# Fitting a nanobody to a winged helix-turn-helix domain

An arginine on one of the target's helices faces a cluster of acidic side chains from the starting nanobody. Around it lie a tyrosine, more arginines, a pair of acidic residues and proline-containing loops. The target is a winged helix-turn-helix DNA-binding protein, possibly just one domain of it.

Target sequence: MSTSTAEVTQEDRLSQSEYRERLRELPPSAKLVAKVLESDAPLSQGQLADESLLPDRTVRYALNRLEDAGLVGSRYSFKDARKQVYYLNRNA

Starting nanobody: QVQLQESGGGLVQAGGSLRLSCAASGSSISDMEVDWDRQAPGKQRELVATISISGRARYADSVKGRFTISRDNAKNTVYLQMNSLKPEDTAVYYCNAASGEWGGFVEEYWGQGTQVTVSS

Structure prediction before any mutation:
Amino acid sequence: MSTSTAEVTQEDRLSQSEYRERLRELPPSAKLVAKVLESDAPLSQGQLADESLLPDRTVRYALNRLEDAGLVGSRYSFKDARKQVYYLNRNA
Amino acid sequence: QVQLQESGGGLVQAGGSLRLSCAASGSSISDMEVDWDRQAPGKQRELVATISISGRARYADSVKGRFTISRDNAKNTVYLQMNSLKPEDTAVYYCNAASGEWGGFVEEYWGQGTQVTVSS
């Protein structure tokens, strides 16, 4: 009888407590961008700037901090393959 | 306060390579995101490559596979290795460092730029 090994390679989304702990450590811009993504993901960098009212450069900085912390992922948009859209790595 | 100085630009034949350096002074860049931008005459400035505080890199599609951004925090320097250069890469290249934020704006520092000219 073989023991079924649970696959660990599925892209695990963070628990809500892990998400909150990591986000607590980040700058206010990253917190705001994360909150916008909670409501409206997936969004491009330009859409995040529009919705957060932050400058584009601040949004890019915030996204880099969020990605480094594992809180945000990205993919290319189906409508414009040169644009990335962003989403949270968190369970709903 | 951080001052940035680019170097390593010059004239090179198509297919050649250059390595740009962005040397920082005044403060450490170890907690800063650093970008390389470029601007050709009559064109808008464009992001070429970025390297996050943790060292994660991203590239414009036009340079993927040819350019590599890296950082050496001990030397307070960021590099852009440019291989397989094309005439379309001709531009002034700028480094930009971003740290923290104040009132919703990052603190940005720019170098003066270094000219890269790729002849066919």
């Amino acid at each position: 009888m073989s023991t079924s090994t649970a696959e660990v390679t599925q892209e695990d989304r963070l628990s809500q407590s892990e998400y909150r702990e990591r986000l607590r450590e980040l700058p206010p811009s990253a917190k705001l961008v994360a909150k916008v993504l909670e409501s409206d993901a997936p969004l491009s960098q330009g859409q995040l700037a529009d919705e957060s009212l932050l400058p584009d450069r601040t949004v890019r900085y915030a996204l880099n901090r969020l990605e480094d912390a594992g809180l945000v992922g990205s993919r290319y948009s189906f409508k414009d393959a040169r644009k990335q859209v962003y989403y949270l790595n968190r369970n709903a | 306060q951080v001052q940035l100085q680019e170097s390593g630009g010059g004239l090179v034949q198509a297919g050649g390579s250059l390595r740009l350096s962005c040397a920082a002074s005044g403060s450490s860049i170890s907690d800063m995101e650093v970008d390389w931008d470029r601007q050709a005459p009559g064109k808008q400035r464009e992001l070429v490559a970025t390297i996050s505080i943790s060292g994660r890199a991203r590239y414009a599609d036009s340079v993927k596979g040819r350019f590599t951004i890296s950082r050496d925090n001990a030397k307070n320097t960021v590099y852009l290795q440019m291989n397989s250069l094309k005439p379309e890469d001709t531009a002034v290249y700028y480094c930009n460092a971003a740290s923290g934020e104040w009132g919703g704006f990052v603190e940005e520092y720019w170098g003066q730029g270094t000219q890269v000219t790729v002849s066919s």

All structures and binding effects here are computed and would need confirming by experiment. Numbering runs sequentially along each chain, without an antibody numbering scheme. Every step mutates the baseline, the best binder so far.

## Step 1: E33→W + A98→Y

Problem: The binder's E33, in CDR1, forms a salt bridge with that arginine, target R57, rests against Y61 and hydrogen-bonds to N64. Binder A98, in CDR3, also touches Y61. What happens when both become aromatic?

Solution: The variant scores far below the baseline and is dropped. The model finds no reliable pose. Crowding and the lost charge are plausible causes, but neither mutation can be singled out.

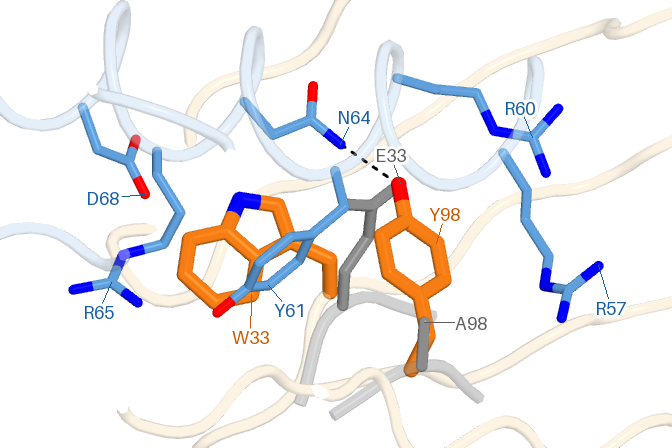
E33→W + A98→Y near target R57, Y61 and N64, with old side chains gray, new ones orange and target residues blue. Here and below, any dashes link polar atoms that lie close in one sampled model; the text follows the consensus of the predictions, so the two can differ.

## Step 2: R56→L

Problem: In CDR2, binder R56 pairs with the target's acidic E67 and D68 and hydrogen-bonds to N64. How does leucine fare there?

Solution: It underperforms in silico, so arginine stays. Leucine only grazes target D68, and binder R58 loses its hydrogen bond to target Q84. This acidic patch probably favors a long, positive side chain.

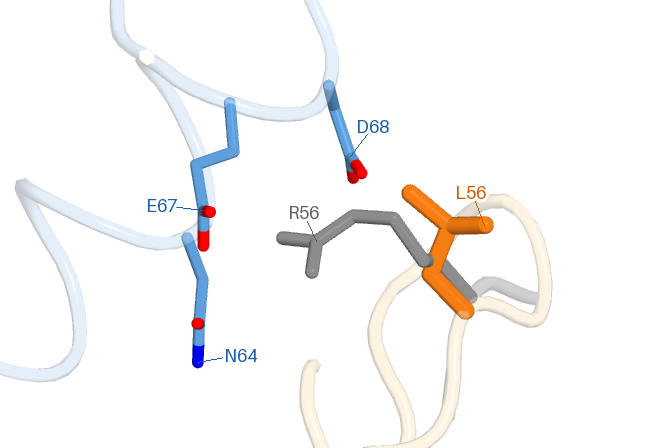
R56→L beside target N64, E67 and D68.

## Step 3: A98→D

Problem: Binder A98 sits against target Y61, with R57 and R60 nearby. What does an acid do here?

Solution: The predicted effect is strongly negative, and alanine is kept. With no dependable pose, contacts offer no explanation. Burying a charge against a ring, near the binder's other acids, may be costly.

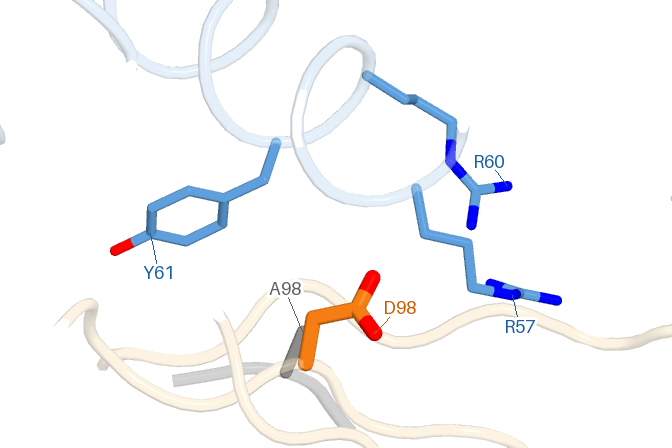
A98→D with target R57, R60 and Y61.

## Step 4: S54→T

Problem: Binder S54, in CDR2, hydrogen-bonds to target D68. Threonine keeps the hydroxyl and adds a methyl group. Does that matter?

Solution: The variant comes out behind in the prediction and is set aside. Threonine keeps the bond and adds packing on D68, but hydrogen bonds from binder R56 to target N64 and binder G104 to target T58 disappear. The branch may nudge the binder out of position.

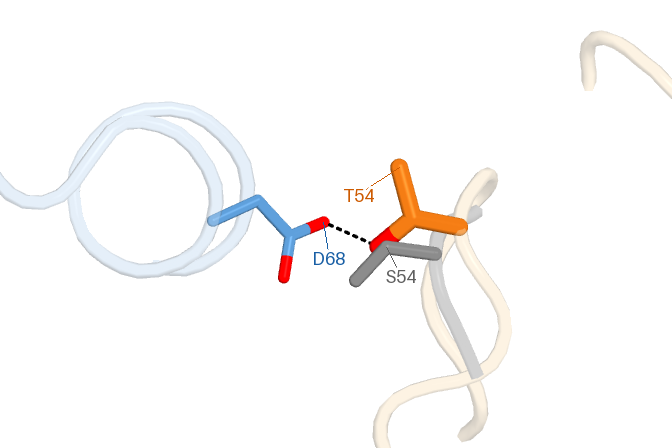
S54→T next to target D68.

## Step 5: I53→T

Problem: Binder I53, also in CDR2, leans on target R65. What follows from making it smaller and polar?

Solution: It scores level with the baseline, which stands. Threonine merely brushes target Y61, R65 and D68. The backbone of binder D31 gains a hydrogen bond to Y61 while contacts elsewhere fade, so isoleucine's packing seems dispensable.

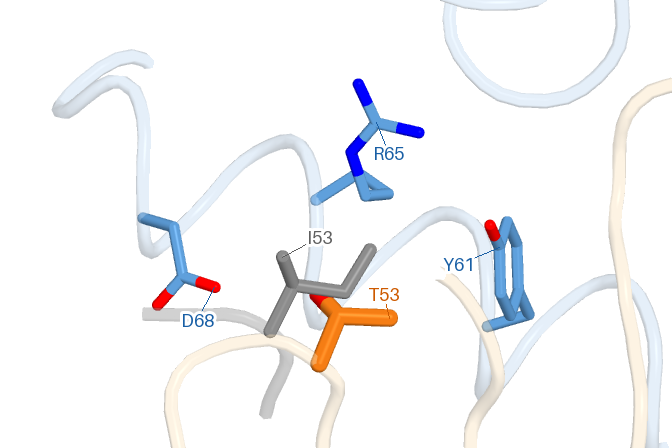
I53→T among target Y61, R65 and D68.

## Step 6: A98→L

Problem: Binder A98 offers target Y61 only a methyl group. How does a larger aliphatic side chain compare?

Solution: The prediction is about even, so alanine remains. Leucine contacts target R57 as well as Y61. R57 picks up binder D37 and W110 but loses its bonds to binder E33 and N96, an exchange that appears to cancel out.

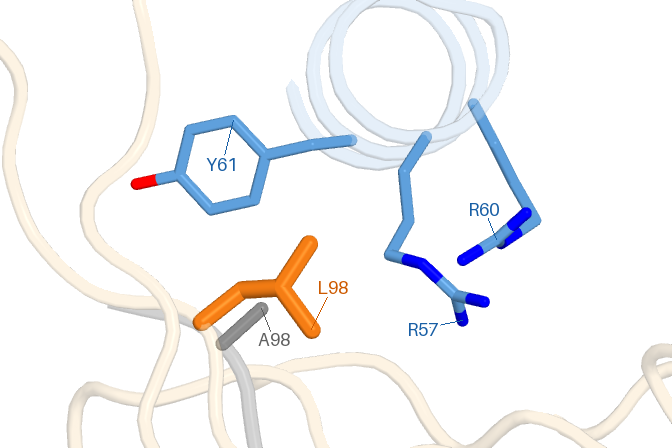
A98→L with target R57, R60 and Y61.

## Step 7: E33→R + E101→D

Problem: Binder E33 pairs with target R57. In CDR3, binder E101 lies along target P27, P28 and S29, hydrogen-bonding to the serine. What if the first reverses charge and the second shortens?

Solution: By the model, this variant is far less likely to bind, and it is discarded. No trustworthy pose emerges. Repulsion between the new arginine and target R57 is a reasonable suspect, though E101→D could contribute.

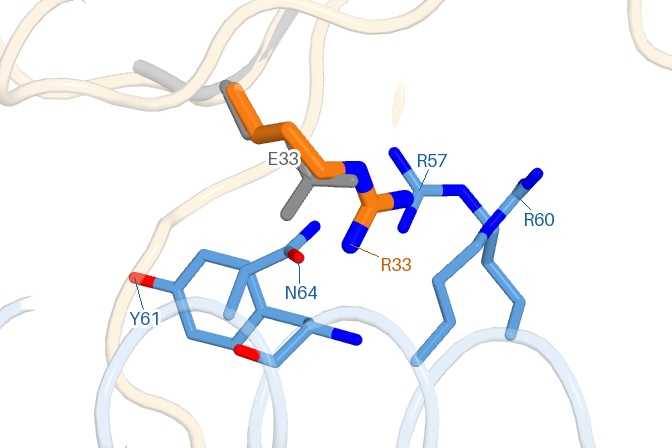
E33→R, overlaid on the baseline's pose, with target R57, R60, Y61 and N64.

## Step 8: D35→Q

Problem: Binder D35, in CDR1, forms salt bridges with target R57 and R60. How does a neutral amide compare?

Solution: Glutamine scores below the baseline, and aspartate is retained. The amide touches R57 and hydrogen-bonds to R60, but cannot offset their positive charge. That likely explains the drop, along with packing lost at binder L47 and I53.

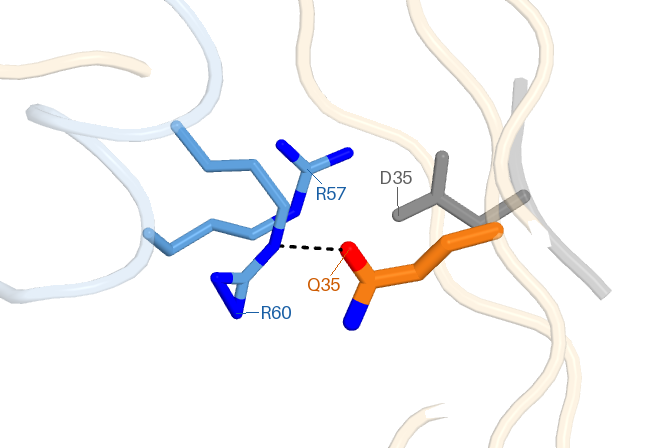
D35→Q facing target R57 and R60.

## Step 9: V106→T

Problem: Binder V106, in CDR3, nestles against target T58 and Y61. What does a similarly shaped residue with a hydroxyl do?

Solution: The predicted effect is negative, so valine stays. Threonine keeps the packing and adds hydrogen bonding to T58, yet binder S52 loses its bond to target D68 and other contacts shift. New hydrogen bonds may not repay the cost of stripping water from a hydroxyl.

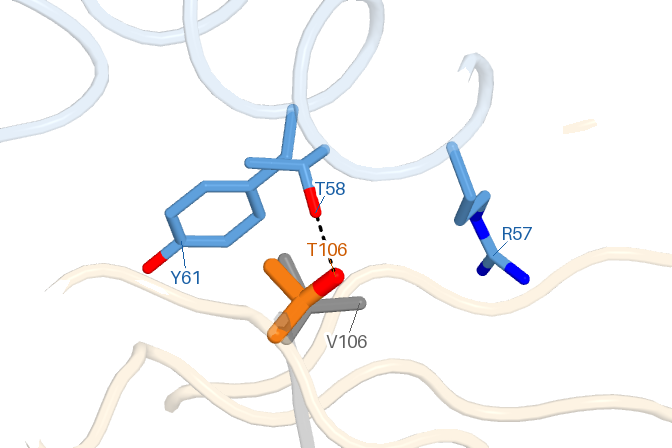
V106→T against target R57, T58 and Y61.

## Step 10: N96→Q

Problem: At the base of CDR3, binder N96 hydrogen-bonds to target R57. What changes with a longer amide?

Solution: The two versions perform alike in silico, and asparagine is kept. Glutamine preserves the bond, while binder E108 loses its salt bridge to R57. The position seems tolerant of extra length.

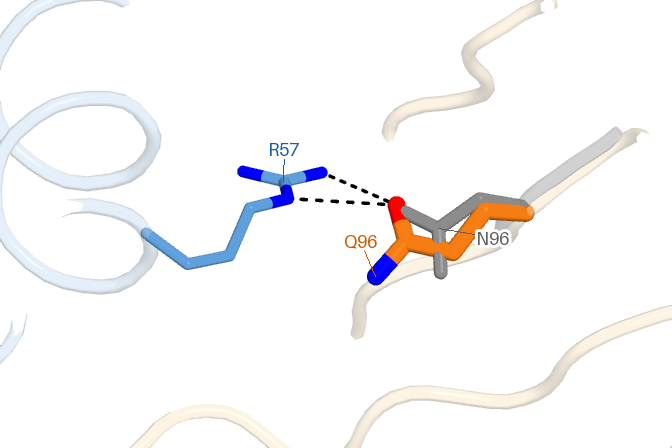
N96→Q beside target R57.

## Step 11: S99→D

Problem: Binder S99, in CDR3, has only glancing contact with target Y61. What does a negative charge do here?

Solution: The variant outperforms the baseline in silico and replaces it. D99 itself makes no lasting target contact. Instead, binder E101 gives up its hydrogen bonds to target S29, bonds to Y61 and forms a salt bridge with R65. The benefit is probably indirect, through a rearranged loop.

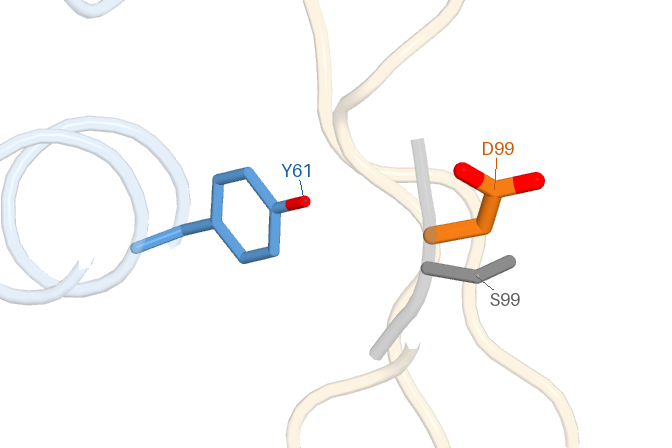
S99→D near target Y61.

## Step 12: G104→L

Problem: In the new baseline, binder G104 in CDR3 only skims target S29, L54 and T58. What happens when it acquires a hydrophobic side chain?

Solution: Leucine comes out ahead in the prediction and is carried forward. It settles against target P28 and L54, likely covering nonpolar surface that glycine leaves exposed.

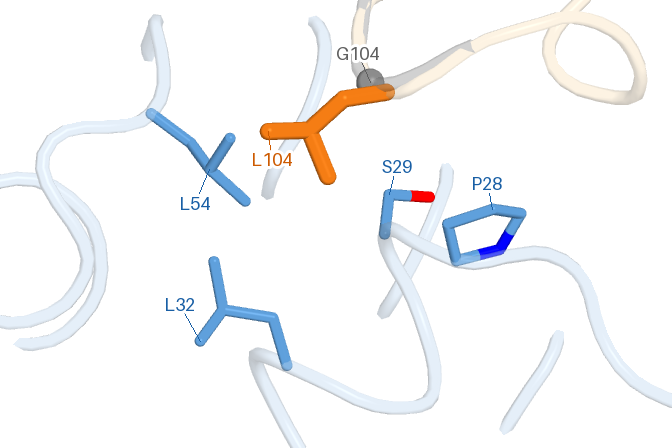
G104→L with target P28, S29, L32 and L54.

## Step 13: S52→T + R58→K

Problem: Binder S52, in CDR2, now makes scant contact with target N64 and D68, while binder R58 pairs with target E67. What do two conservative swaps do together?

Solution: The pair scores above the baseline, and both mutations join it. T52 presses against N64 and D68 and hydrogen-bonds to D68. K58 keeps the E67 salt bridge and bonds to N64, which binder R56 releases. CDR2 may fit the helix more snugly, but the credit cannot be divided.

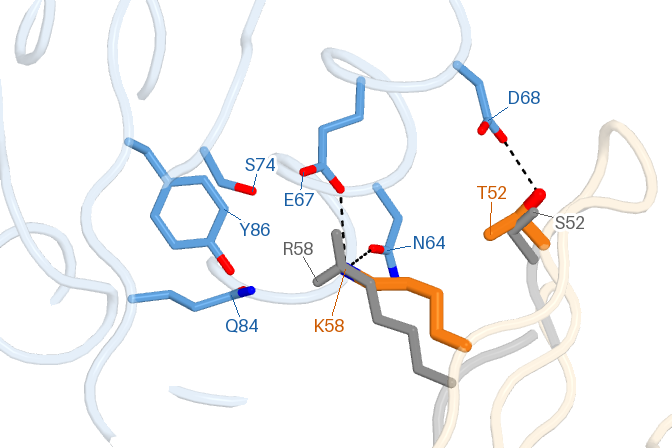
S52→T + R58→K around target N64, E67 and D68.

## Step 14: A98→L

Problem: Binder A98 now sits loosely by target R57 and Y61. How does leucine fare in this updated setting?

Solution: The predicted effect is neutral, leaving alanine in place. Leucine contacts R57, which again gains binder D37 and W110 and loses its salt bridge with E33. As in step 6, the arginine seems simply to trade partners.

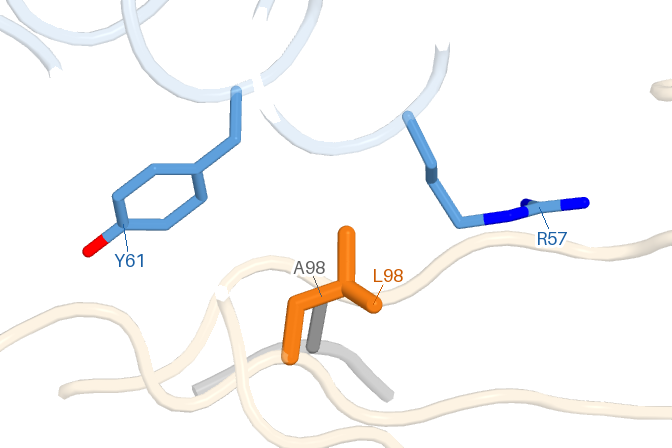
A98→L with target R57 and Y61.

## Step 15: T50→H + F105→M

Problem: Binder T50, in CDR2, hardly reaches target R60 and N64. Binder F105, in CDR3, covers target L54 and P55. What results from adding a ring at the first position and removing one at the second?

Solution: This variant is less likely to bind, by the model, and is not adopted. H50 hydrogen-bonds to N64, but M105 retains only P55, and binder D35 loses its salt bridge to target R57. Either loss could matter, and either mutation could be responsible.

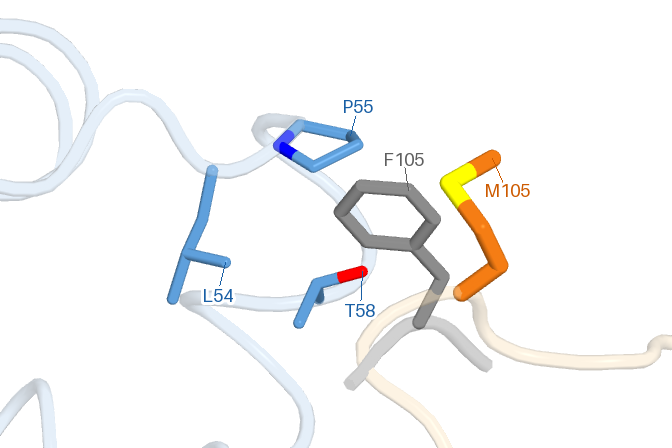
F105→M beside target L54, P55 and T58.

## Step 16: N96→K

Problem: Binder N96 now has only slight contact with target R57. What does a positive charge do there?

Solution: Lysine ties with the baseline in the prediction, so asparagine remains. K96 lies close to the like charges of target R57 and R60, and the contacts do not explain why this is tolerated. Neighboring binder acids may soften the repulsion.

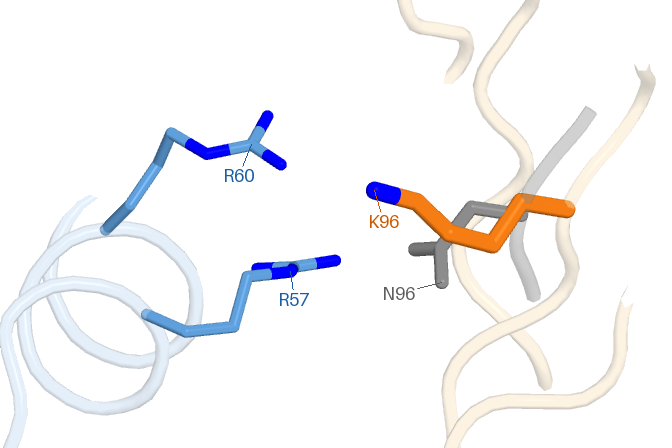
N96→K near target R57 and R60.

## The resulting design

The best design comes from step 13 and carries S52→T + R58→K + S99→D + G104→L. It scores far above the starting nanobody in the prediction, with a confidently modelled interface.

Final nanobody: QVQLQESGGGLVQAGGSLRLSCAASGSSISDMEVDWDRQAPGKQRELVATITISGRAKYADSVKGRFTISRDNAKNTVYLQMNSLKPEDTAVYYCNAADGEWGLFVEEYWGQGTQVTVSS

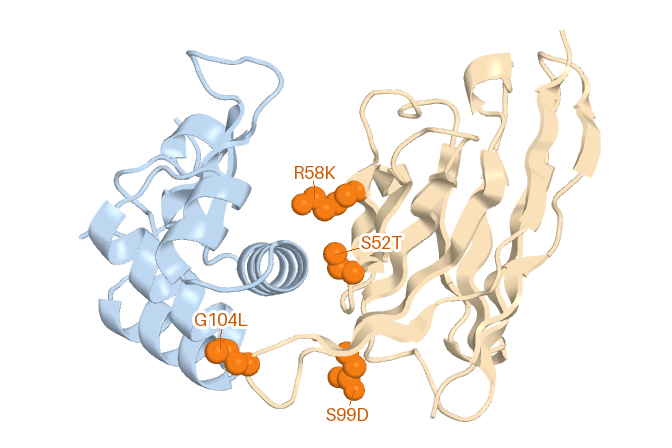
The whole final complex, with the target pale blue, the binder pale orange and side chains that differ from the start as orange spheres.

## What this target wants from a binder

The predictions favor acids facing target R57 and R60, supplied by binder E33, D35 and E108, with the clearest evidence for D35. Toward target E67 and D68, they favor positive side chains at binder 56 and 58 and small hydroxyl residues at 52 and 54.

In CDR3, they favor hydrophobic cover: binder L104 on target P28 and L54, F105 on L54 and P55, and V106 on T58 and Y61. An aspartate at binder 99 appears to help indirectly, with E101 reaching target Y61 and R65. Binder positions 53 and 96 tolerate the substitutions tried, and 98 accepts alanine or leucine.

The predictions disfavor neutralizing binder 35 or 56, an acid at 98, and threonine at 54 or 106. They also disfavor the combinations E33→W + A98→Y, E33→R + E101→D and T50→H + F105→M, though the individual contributions remain unresolved.